# A nanobody against ribosomal protein S17

Our starting design was a nanobody set against 30S ribosomal protein S17 from a Thermoproteota archaeon, touching it with all three CDR loops and part of the framework.

Target sequence: MSSAERPKYEVKVIRLERAVRTRKEVKEKVKEMLGSSVVRKFSKDAVDCPVLGKRVSFVECYVCPNFIRRFKGVVHCRGEPISSSEE

Starting nanobody: QVQLQESGGGLVQPGGSLRLSCAASGFTFSSYLEYWVRQAPEKGLEWVSTIDKGGDDEYYKDSVKGRFTVSRDNAKNTLYLQMNSLKPEDAAQYYCAKLDRGSFLSGSFSTSRGQGTQVTVSS

Computed backbone of the complex, before any changes:
């Protein structure tokens, strides 16, 4: 079976000159999952999220249920509605 | 119900190798990134390694780079940690974990982890 999940969206990662706002709770969780250096490495990366209709930091995108992978500067995204659907 | 079950721990000599497994059930394994943390006595949880949902990107704590390899088999719902060149400082209870469900919008995050498996490195 294909190991690569096919994304609905492929979203270009945008490198900014200044760090992008990321929620504190997200930063803390990403540090727990990936270490502090990874949060710093990606702090200036953003994506124009097609599901939320706005620009979000890559760190925020990374913990999103729709995140599949980041490959060669592109985020592969499932594109499903983001909700409290598992409740 | 979400379940994560670690196995493969044991007693090894310095320089030895172990392969840890984490069997997952109760959720769509391929939809979640998975990570390994460890805890030595009287210490807090320490992040070790993470693998993304598709298994394409791997991340490691600096002190284990080149010695540990994280992998996953989404068809078998299993996460692995190959540990080579083990050192006394690697001795710990090792846990696999995932970020739970759709807490993304609320910002209220929780994680699931297993009971852990013990790695002991003796002289």
């Amino acid at each position: 079976m294909s190991s690569a999940e096919r994304p609905k969206y492929e979203v270009k990662v945008i490198r900014l000159e200044r760090a992008v706002r990321t929620r504190k709770e997200v930063k803390e969780k990403v540090k727990e999952m990936l270490g502090s250096s990874v949060v710093r490495k990606f702090s200036k990366d953003a994506v124009d999220c097609p599901v939320l209709g706005k620009r979000v930091s890559f760190v925020e995108c990374y913990v999103c249920p729709n995140f599949i992978r980041r490959f060669k500067g592109v985020v592969h995204c499932r594109g499903e509605p983001i909700s409290s659907s598992e409740e | 119900q979400v379940q994560l079950q670690e196995s493969g721990g044991g007693l090894v000599q310095p320089g030895g190798s172990l392969r840890l497994s984490c069997a997952a059930s109760g959720f769509t394994f391929s939809s979640y990134l998975e990570y390994w943390v460890r805890q030595a006595p009287e210490k807090g949880l320490e992040w070790v390694s993470t693998i993304d949902k598709g298994g394409d990107d791997e991340y490691y704590k600096d002190s284990v780079k080149g010695r540990f390899t994280v992998s996953r088999d989404n068809a078998k719902n299993t996460l692995y940690l190959q540990m080579n060149s083990l050192k006394p400082e690697d001795a710990a209870q090792y846990y696999c974990a995932k970020l739970d469900r759709g807490s993304f919008l609320s910002g209220s995050f929780s994680t699931s982890r297993g009971q852990g498996t013990q790695v002991t490195v003796s002289s």

Numbering runs sequentially along each chain, without an antibody scheme. The nanobody's Leu33, Tyr35, Trp47, Thr50 and Tyr59 gathered around target Met33 and Leu34. In CDR3, Leu99 and Phe109 lay against target Lys29 and Val63, while Asp56 in CDR2 formed a salt bridge with target Arg69. All structures and changes in binding were computed, with none measured.

Each mutant was compared with the template, meaning the best design so far.

## The loops around target Tyr62 and Val63

We begin with Ser30His/Leu33Trp in CDR1, where serine grazed target Arg78 and leucine rested on target Met33 and Tyr62. The mutant was less likely to bind, by the model. No reliable pose emerged, so crowding by tryptophan is only a guess.

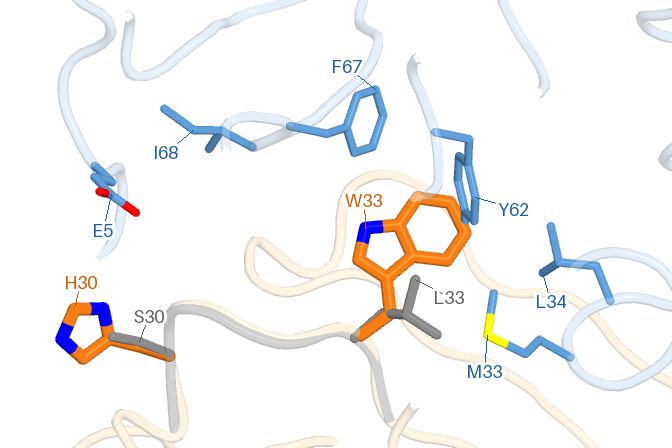
Ser30His/Leu33Trp laid onto the template's pose near target Met33 and Tyr62, with old side chains gray, new ones orange and target residues blue. Only one of the repeated predictions is pictured each time, with dashes for its possible hydrogen bonds; the discussion ignores those that don't recur across predictions.

Gly102Tyr/Phe104Tyr changed CDR3. Glycine had scarcely reached the target, while phenylalanine touched target Glu60, Val63, Cys64, Pro65 and Ile82. The pair was predicted to stabilize the complex and became the template. Tyr102 covered target Val26 and Val63 and hydrogen-bonded to Arg23 and Glu60; Tyr104 met target Leu52 and Val56 and bonded to Lys54. Tyrosine plausibly suited these nonpolar patches edged with charge, though neither replacement was tested alone.

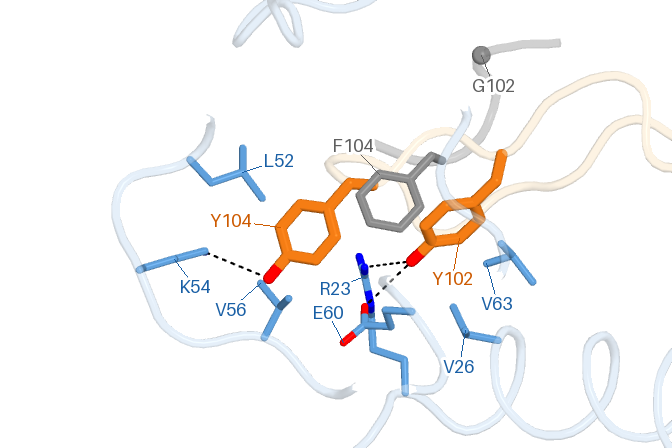
Gly102Tyr/Phe104Tyr with target Arg23, Val26, Lys54 and Glu60.

Next came Lys53Arg/Leu99Arg. Lysine had bonded to the target backbone at Cys64 and Phe67, and leucine touched target Met33 and Val63. This was predicted to be very harmful. Arg53 kept the bond to Phe67, but Arg99 made little contact, perhaps because its charge suited that greasy surface poorly.

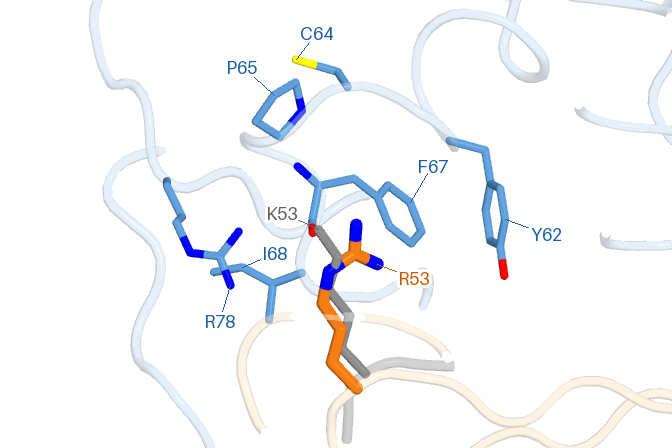
Lys53Arg beside target Cys64, Phe67 and Arg78.

## The helical face and its surroundings

In Leu105Gly/Phe109Tyr, the leucine's backbone had bonded to target Arg23, and phenylalanine lay across target Val26, Lys29, Val30, Met33 and Val63. By the model, binding became far less likely. Gly105 kept the bond, but Tyr109 lost Val30 and Met33. A hydroxyl may have been unwelcome there, or glycine may have loosened the loop.

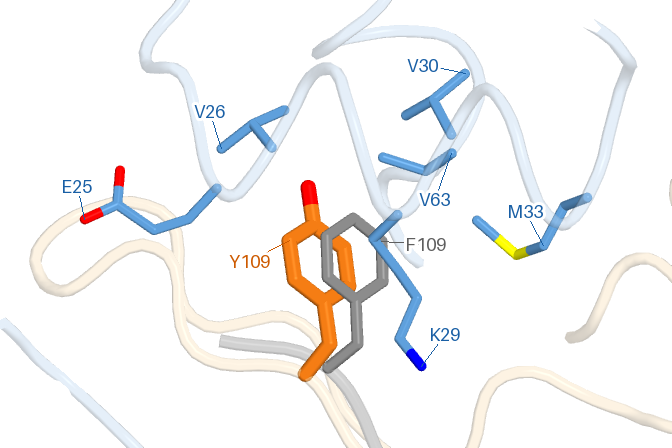
Phe109Tyr against target Val26, Val30 and Met33.

Thr50Tyr/Phe109Val replaced the same ring, along with a threonine that touched target Leu34 and bonded to the backbone of Met33. Strong destabilization was predicted. The pose was uncertain, but a larger residue at 50 could have crowded the interface while a smaller one at 109 left a gap.

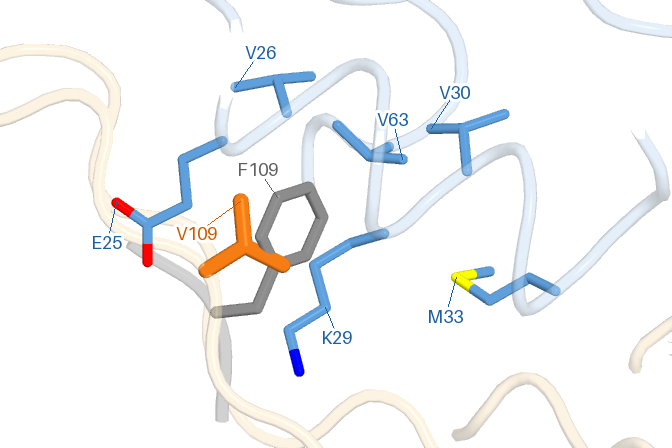
Phe109Val with target Val26, Lys29 and Met33.

Ser31Asn/Glu34Val involved a serine that brushed target Arg78 and a glutamate with no steady target contact. The replacements were predicted to be helpful and were carried into the template. Asn31 only skimmed target Glu5 and Arg78, and Val34 made no lasting contact, so the interface did not explain the gain.

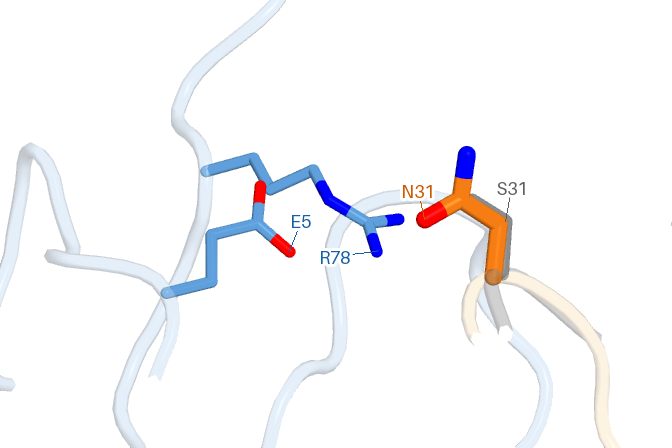
Ser31Asn near target Glu5 and Arg78.

## The region around target Arg23

Thr50Asn/Tyr104Phe altered the threonine beside target Met33 and the tyrosine bonded to target Lys54. The model made this mutant much less likely to bind. Asn50 bonded to target Tyr62 in place of the Met33 backbone, and Phe104 lost target Lys54 and Val56. Either change could have been responsible.

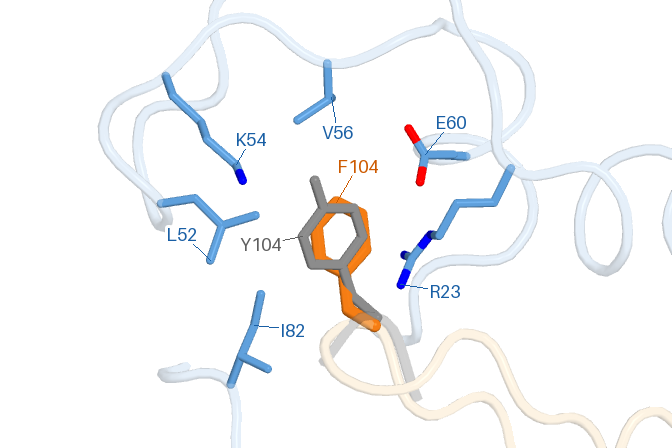
Tyr104Phe among target Leu52, Lys54 and Val56.

Ser103Tyr/Ser106Gly replaced one serine without steady contact and another that grazed target Arg23. The predicted harm was large. Neither new residue gained a partner, but the pose shifted and the nanobody's Tyr102 lost target Arg23 and Val26. The serines may have helped shape the loop.

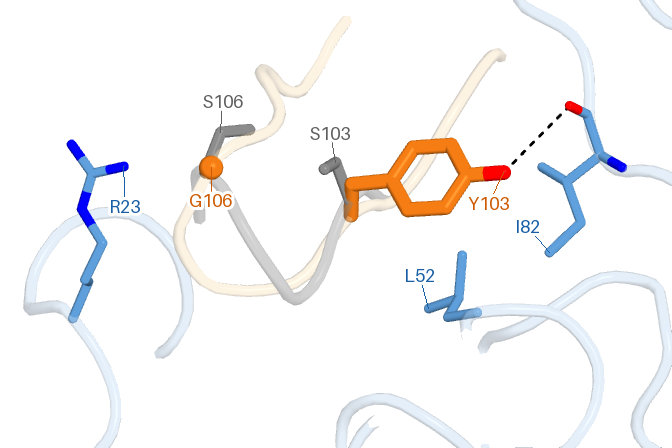
Ser103Tyr/Ser106Gly near target Arg23, with the template laid onto the new pose.

With Leu99Trp/Tyr102Asp, we return to the leucine on target Met33 and Val63 and the tyrosine on target Arg23, Val26 and Val63. The pair was predicted to destabilize the complex greatly. In a shifted pose, Trp99 retained leucine's partners, while Asp102 left its patch. A short, charged side chain probably could not stand in for a ring over valines.

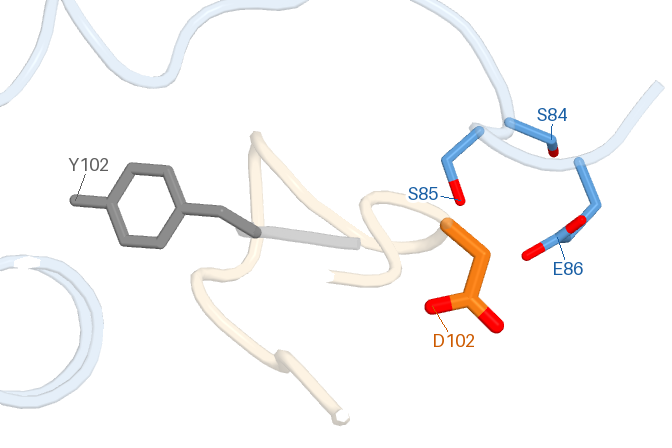
Tyr102Asp near target Ser84, with the template laid onto the new pose.

## The target surface from Val26 to Phe42

Tyr59Arg/Phe109Tyr changed the ring on target Leu34, Val38, Phe42 and Tyr62, and the ring spanning target Val26 to Met33. Binding was far less likely, by the model. Arg59 kept only Phe42, and Tyr109 lay against target Glu25 and Lys29, bonding to the Glu25 backbone. That bond apparently could not repay the lost nonpolar contact.

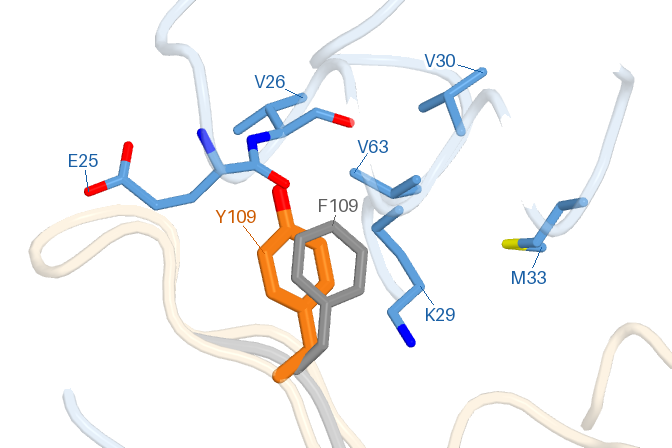
Phe109Tyr beside target Glu25 and Lys29.

In Leu105Gln/Phe109Asp, leucine had lightly touched target Arg23 and Ile82, while phenylalanine covered the same helical patch. The mutant was predicted to be much less stable as a complex, and it had no dependable pose. Burying a carboxylate among valines and methionine would probably be costly.

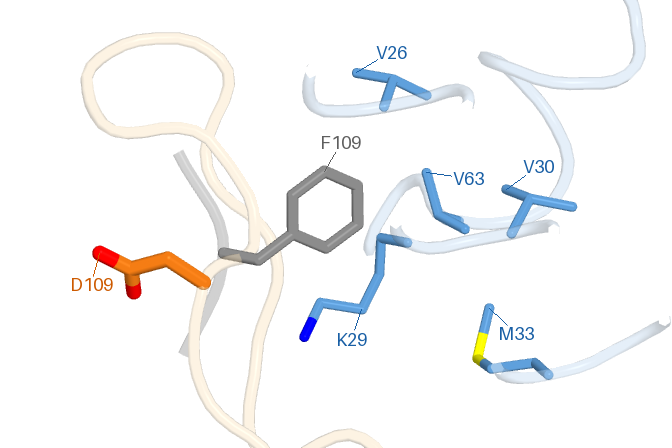
Phe109Asp with target Val26, Val30 and Met33.

Thr50Trp/Phe109Ile again changed two residues that met target Met33. It was predicted to be very harmful. Trp50 reached target Leu34, Val38 and Tyr62, but the nanobody's bonds from positions 47 and 50 to the Met33 backbone disappeared. Ile109 touched only target Lys29, suggesting that hydrophobicity without the ring's reach was insufficient.

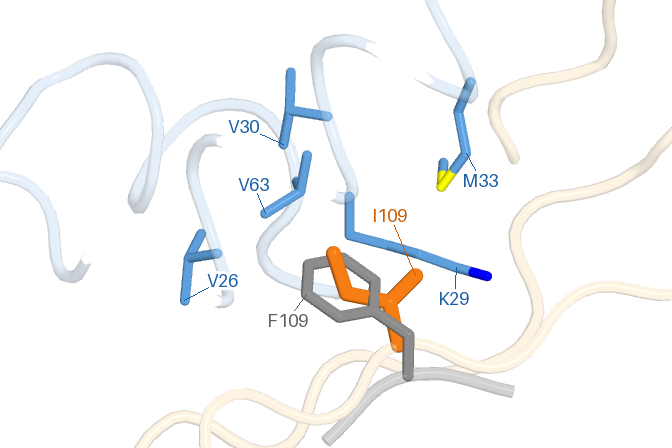
Phe109Ile facing target Lys29, Val30 and Val63.

Tyr59Arg/Ser103Asn paired the tyrosine over target Leu34 and its neighbours with a serine lacking a steady partner. The prediction was destabilization. Asn103 merely brushed the target's tail. Arg59 lost target Leu34 and Tyr62 and sat near Lys41, where like charges may have repelled.

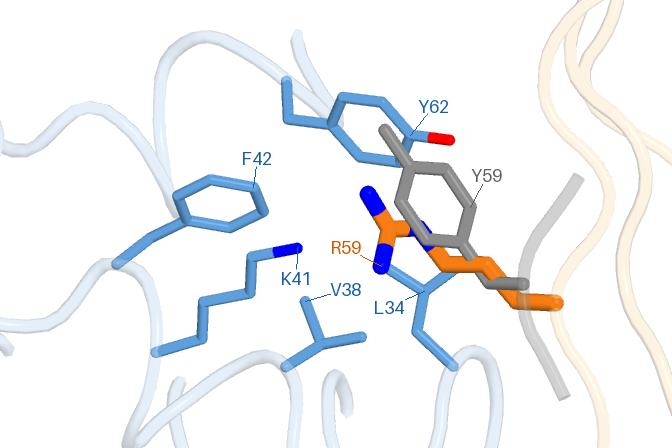
Tyr59Arg near target Val38, Lys41 and Phe42.

## Around target Tyr62 and Phe67

Before Lys53Ile/Arg101Asn, lysine bonded to the backbone of target Phe67, and arginine hardly reached target Ser85. This mutant was much less likely to bind, by the model. Both new residues made only glancing contact. Isoleucine's side chain cannot donate a hydrogen bond, which may have outweighed removing a positive charge near target Arg78.

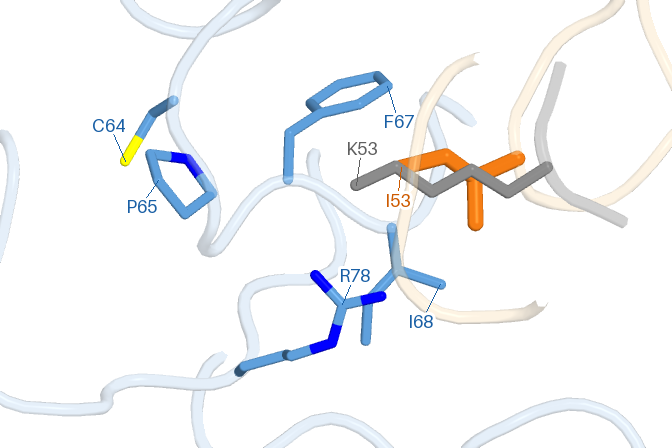
Lys53Ile beside target Phe67, Ile68 and Arg78.

Leu33Arg/Tyr59Trp replaced two residues that leaned on target Tyr62. Together they were predicted to destabilize the complex severely. Arg33 hydrogen-bonded to Tyr62, but Trp59 lost it, and the nanobody's Phe109 lost target Val30 and Met33. The larger side chains may have disturbed the neighbouring fit.

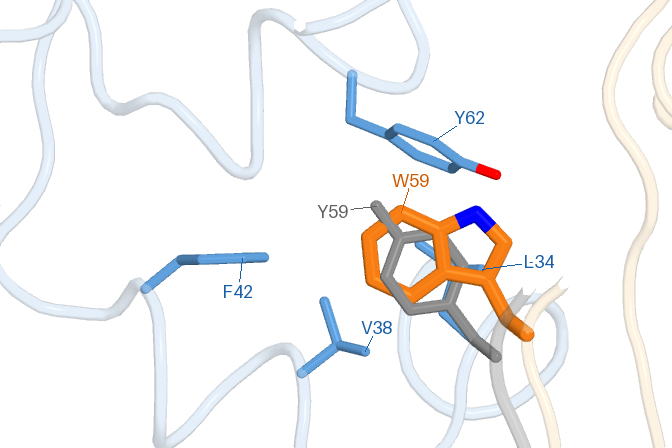
Tyr59Trp among target Leu34, Val38, Phe42 and Tyr62.

## The middle of CDR3

Tyr104Phe/Leu105Thr changed the tyrosine on target Leu52, Lys54 and Val56 and the leucine skimming target Arg23 and Ile82. It was predicted to be harmless but no real help, so the template stayed. Phe104 touched target Leu52, Glu60, Cys64 and Ile82, while Thr105 bonded to target Arg23 and Glu86. This points toward Thr50Asn as the earlier liability, unless Thr105 compensated here.

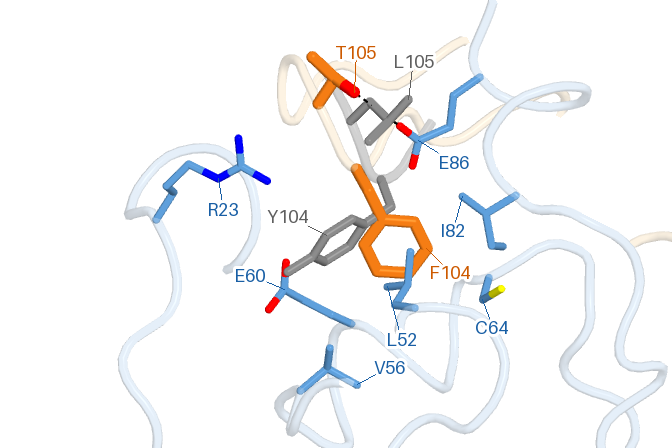
Tyr104Phe/Leu105Thr with target Arg23, Leu52 and Glu86.

In Tyr59Ser/Tyr102Phe, the first tyrosine had covered the patch around target Phe42, and the second had bonded to target Arg23. The model predicted great harm. Ser59 barely reached the target; Phe102 kept target Val26 and Val63 but lost the bond. The missing ring, the missing hydroxyl or both could account for it.

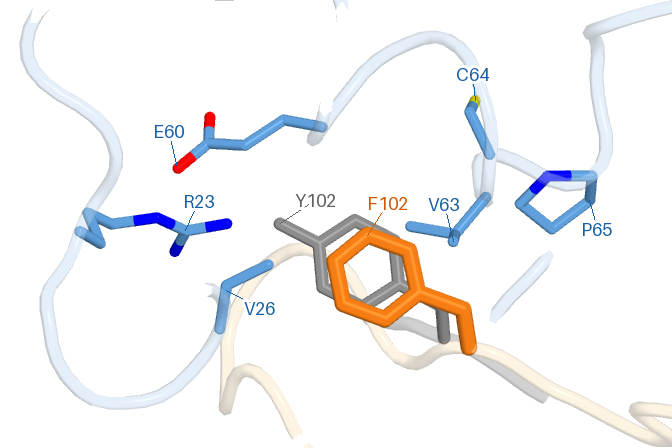
Tyr102Phe near target Arg23, Val26 and Val63.

Leu33Val/Tyr102Trp replaced the leucine on target Tyr62 and the tyrosine on target Arg23, Val26 and Val63. Binding became less likely, by the model. Val33 kept Tyr62 and added target Met33, but Trp102 moved to target Ser85 and Glu86, and the nanobody's Tyr104 lost target Lys54. Tryptophan may have been too bulky for tyrosine's site.

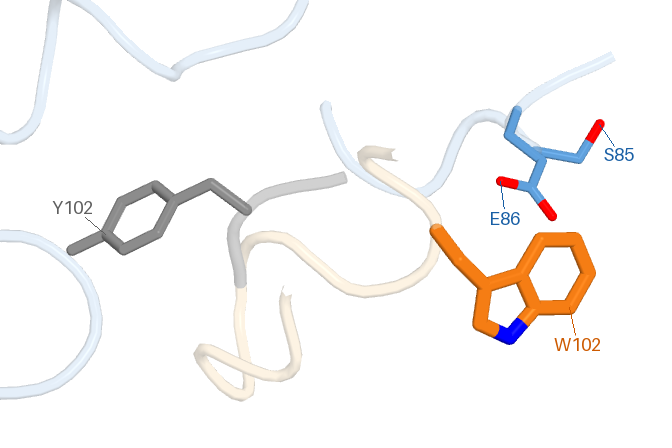
Tyr102Trp near target Ser85 and Glu86, with the template laid onto the new pose.

## The whole interface

The best design carried Ser31Asn/Glu34Val/Gly102Tyr/Phe104Tyr. By the model, it was far more likely to bind than the start, with moderate confidence in its interface.

Final nanobody: QVQLQESGGGLVQPGGSLRLSCAASGFTFSNYLVYWVRQAPEKGLEWVSTIDKGGDDEYYKDSVKGRFTVSRDNAKNTLYLQMNSLKPEDAAQYYCAKLDRYSYLSGSFSTSRGQGTQVTVSS

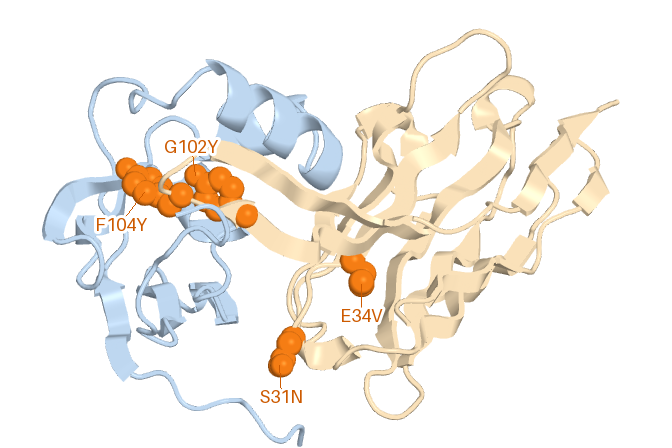
The final complex, with the target pale blue, the nanobody pale orange and side chains that differ from the start as orange spheres.

So what does this target want? The predictions favored aromatic rings on its nonpolar patches: Phe109 over target Val26, Val30 and Met33, Tyr59 over target Leu34, Val38 and Phe42, and Tyr102 on target Val26 and Val63 with a hydrogen bond to Arg23. Nanobody position 104 accepted tyrosine, or phenylalanine alongside Thr105.

Around those rings, they favored leucines at nanobody positions 33 and 99, Trp47, Thr50 and Lys53 bonding to the target backbone, and the Asn31/Val34 pair, for reasons unclear. Because replacements came in pairs, individual blame remains an inference. Still, the predictions argued against charge on the nonpolar patches, smaller side chains at 59 or 109, a hydroxyl at 109, and extra bulk at 33 or 50.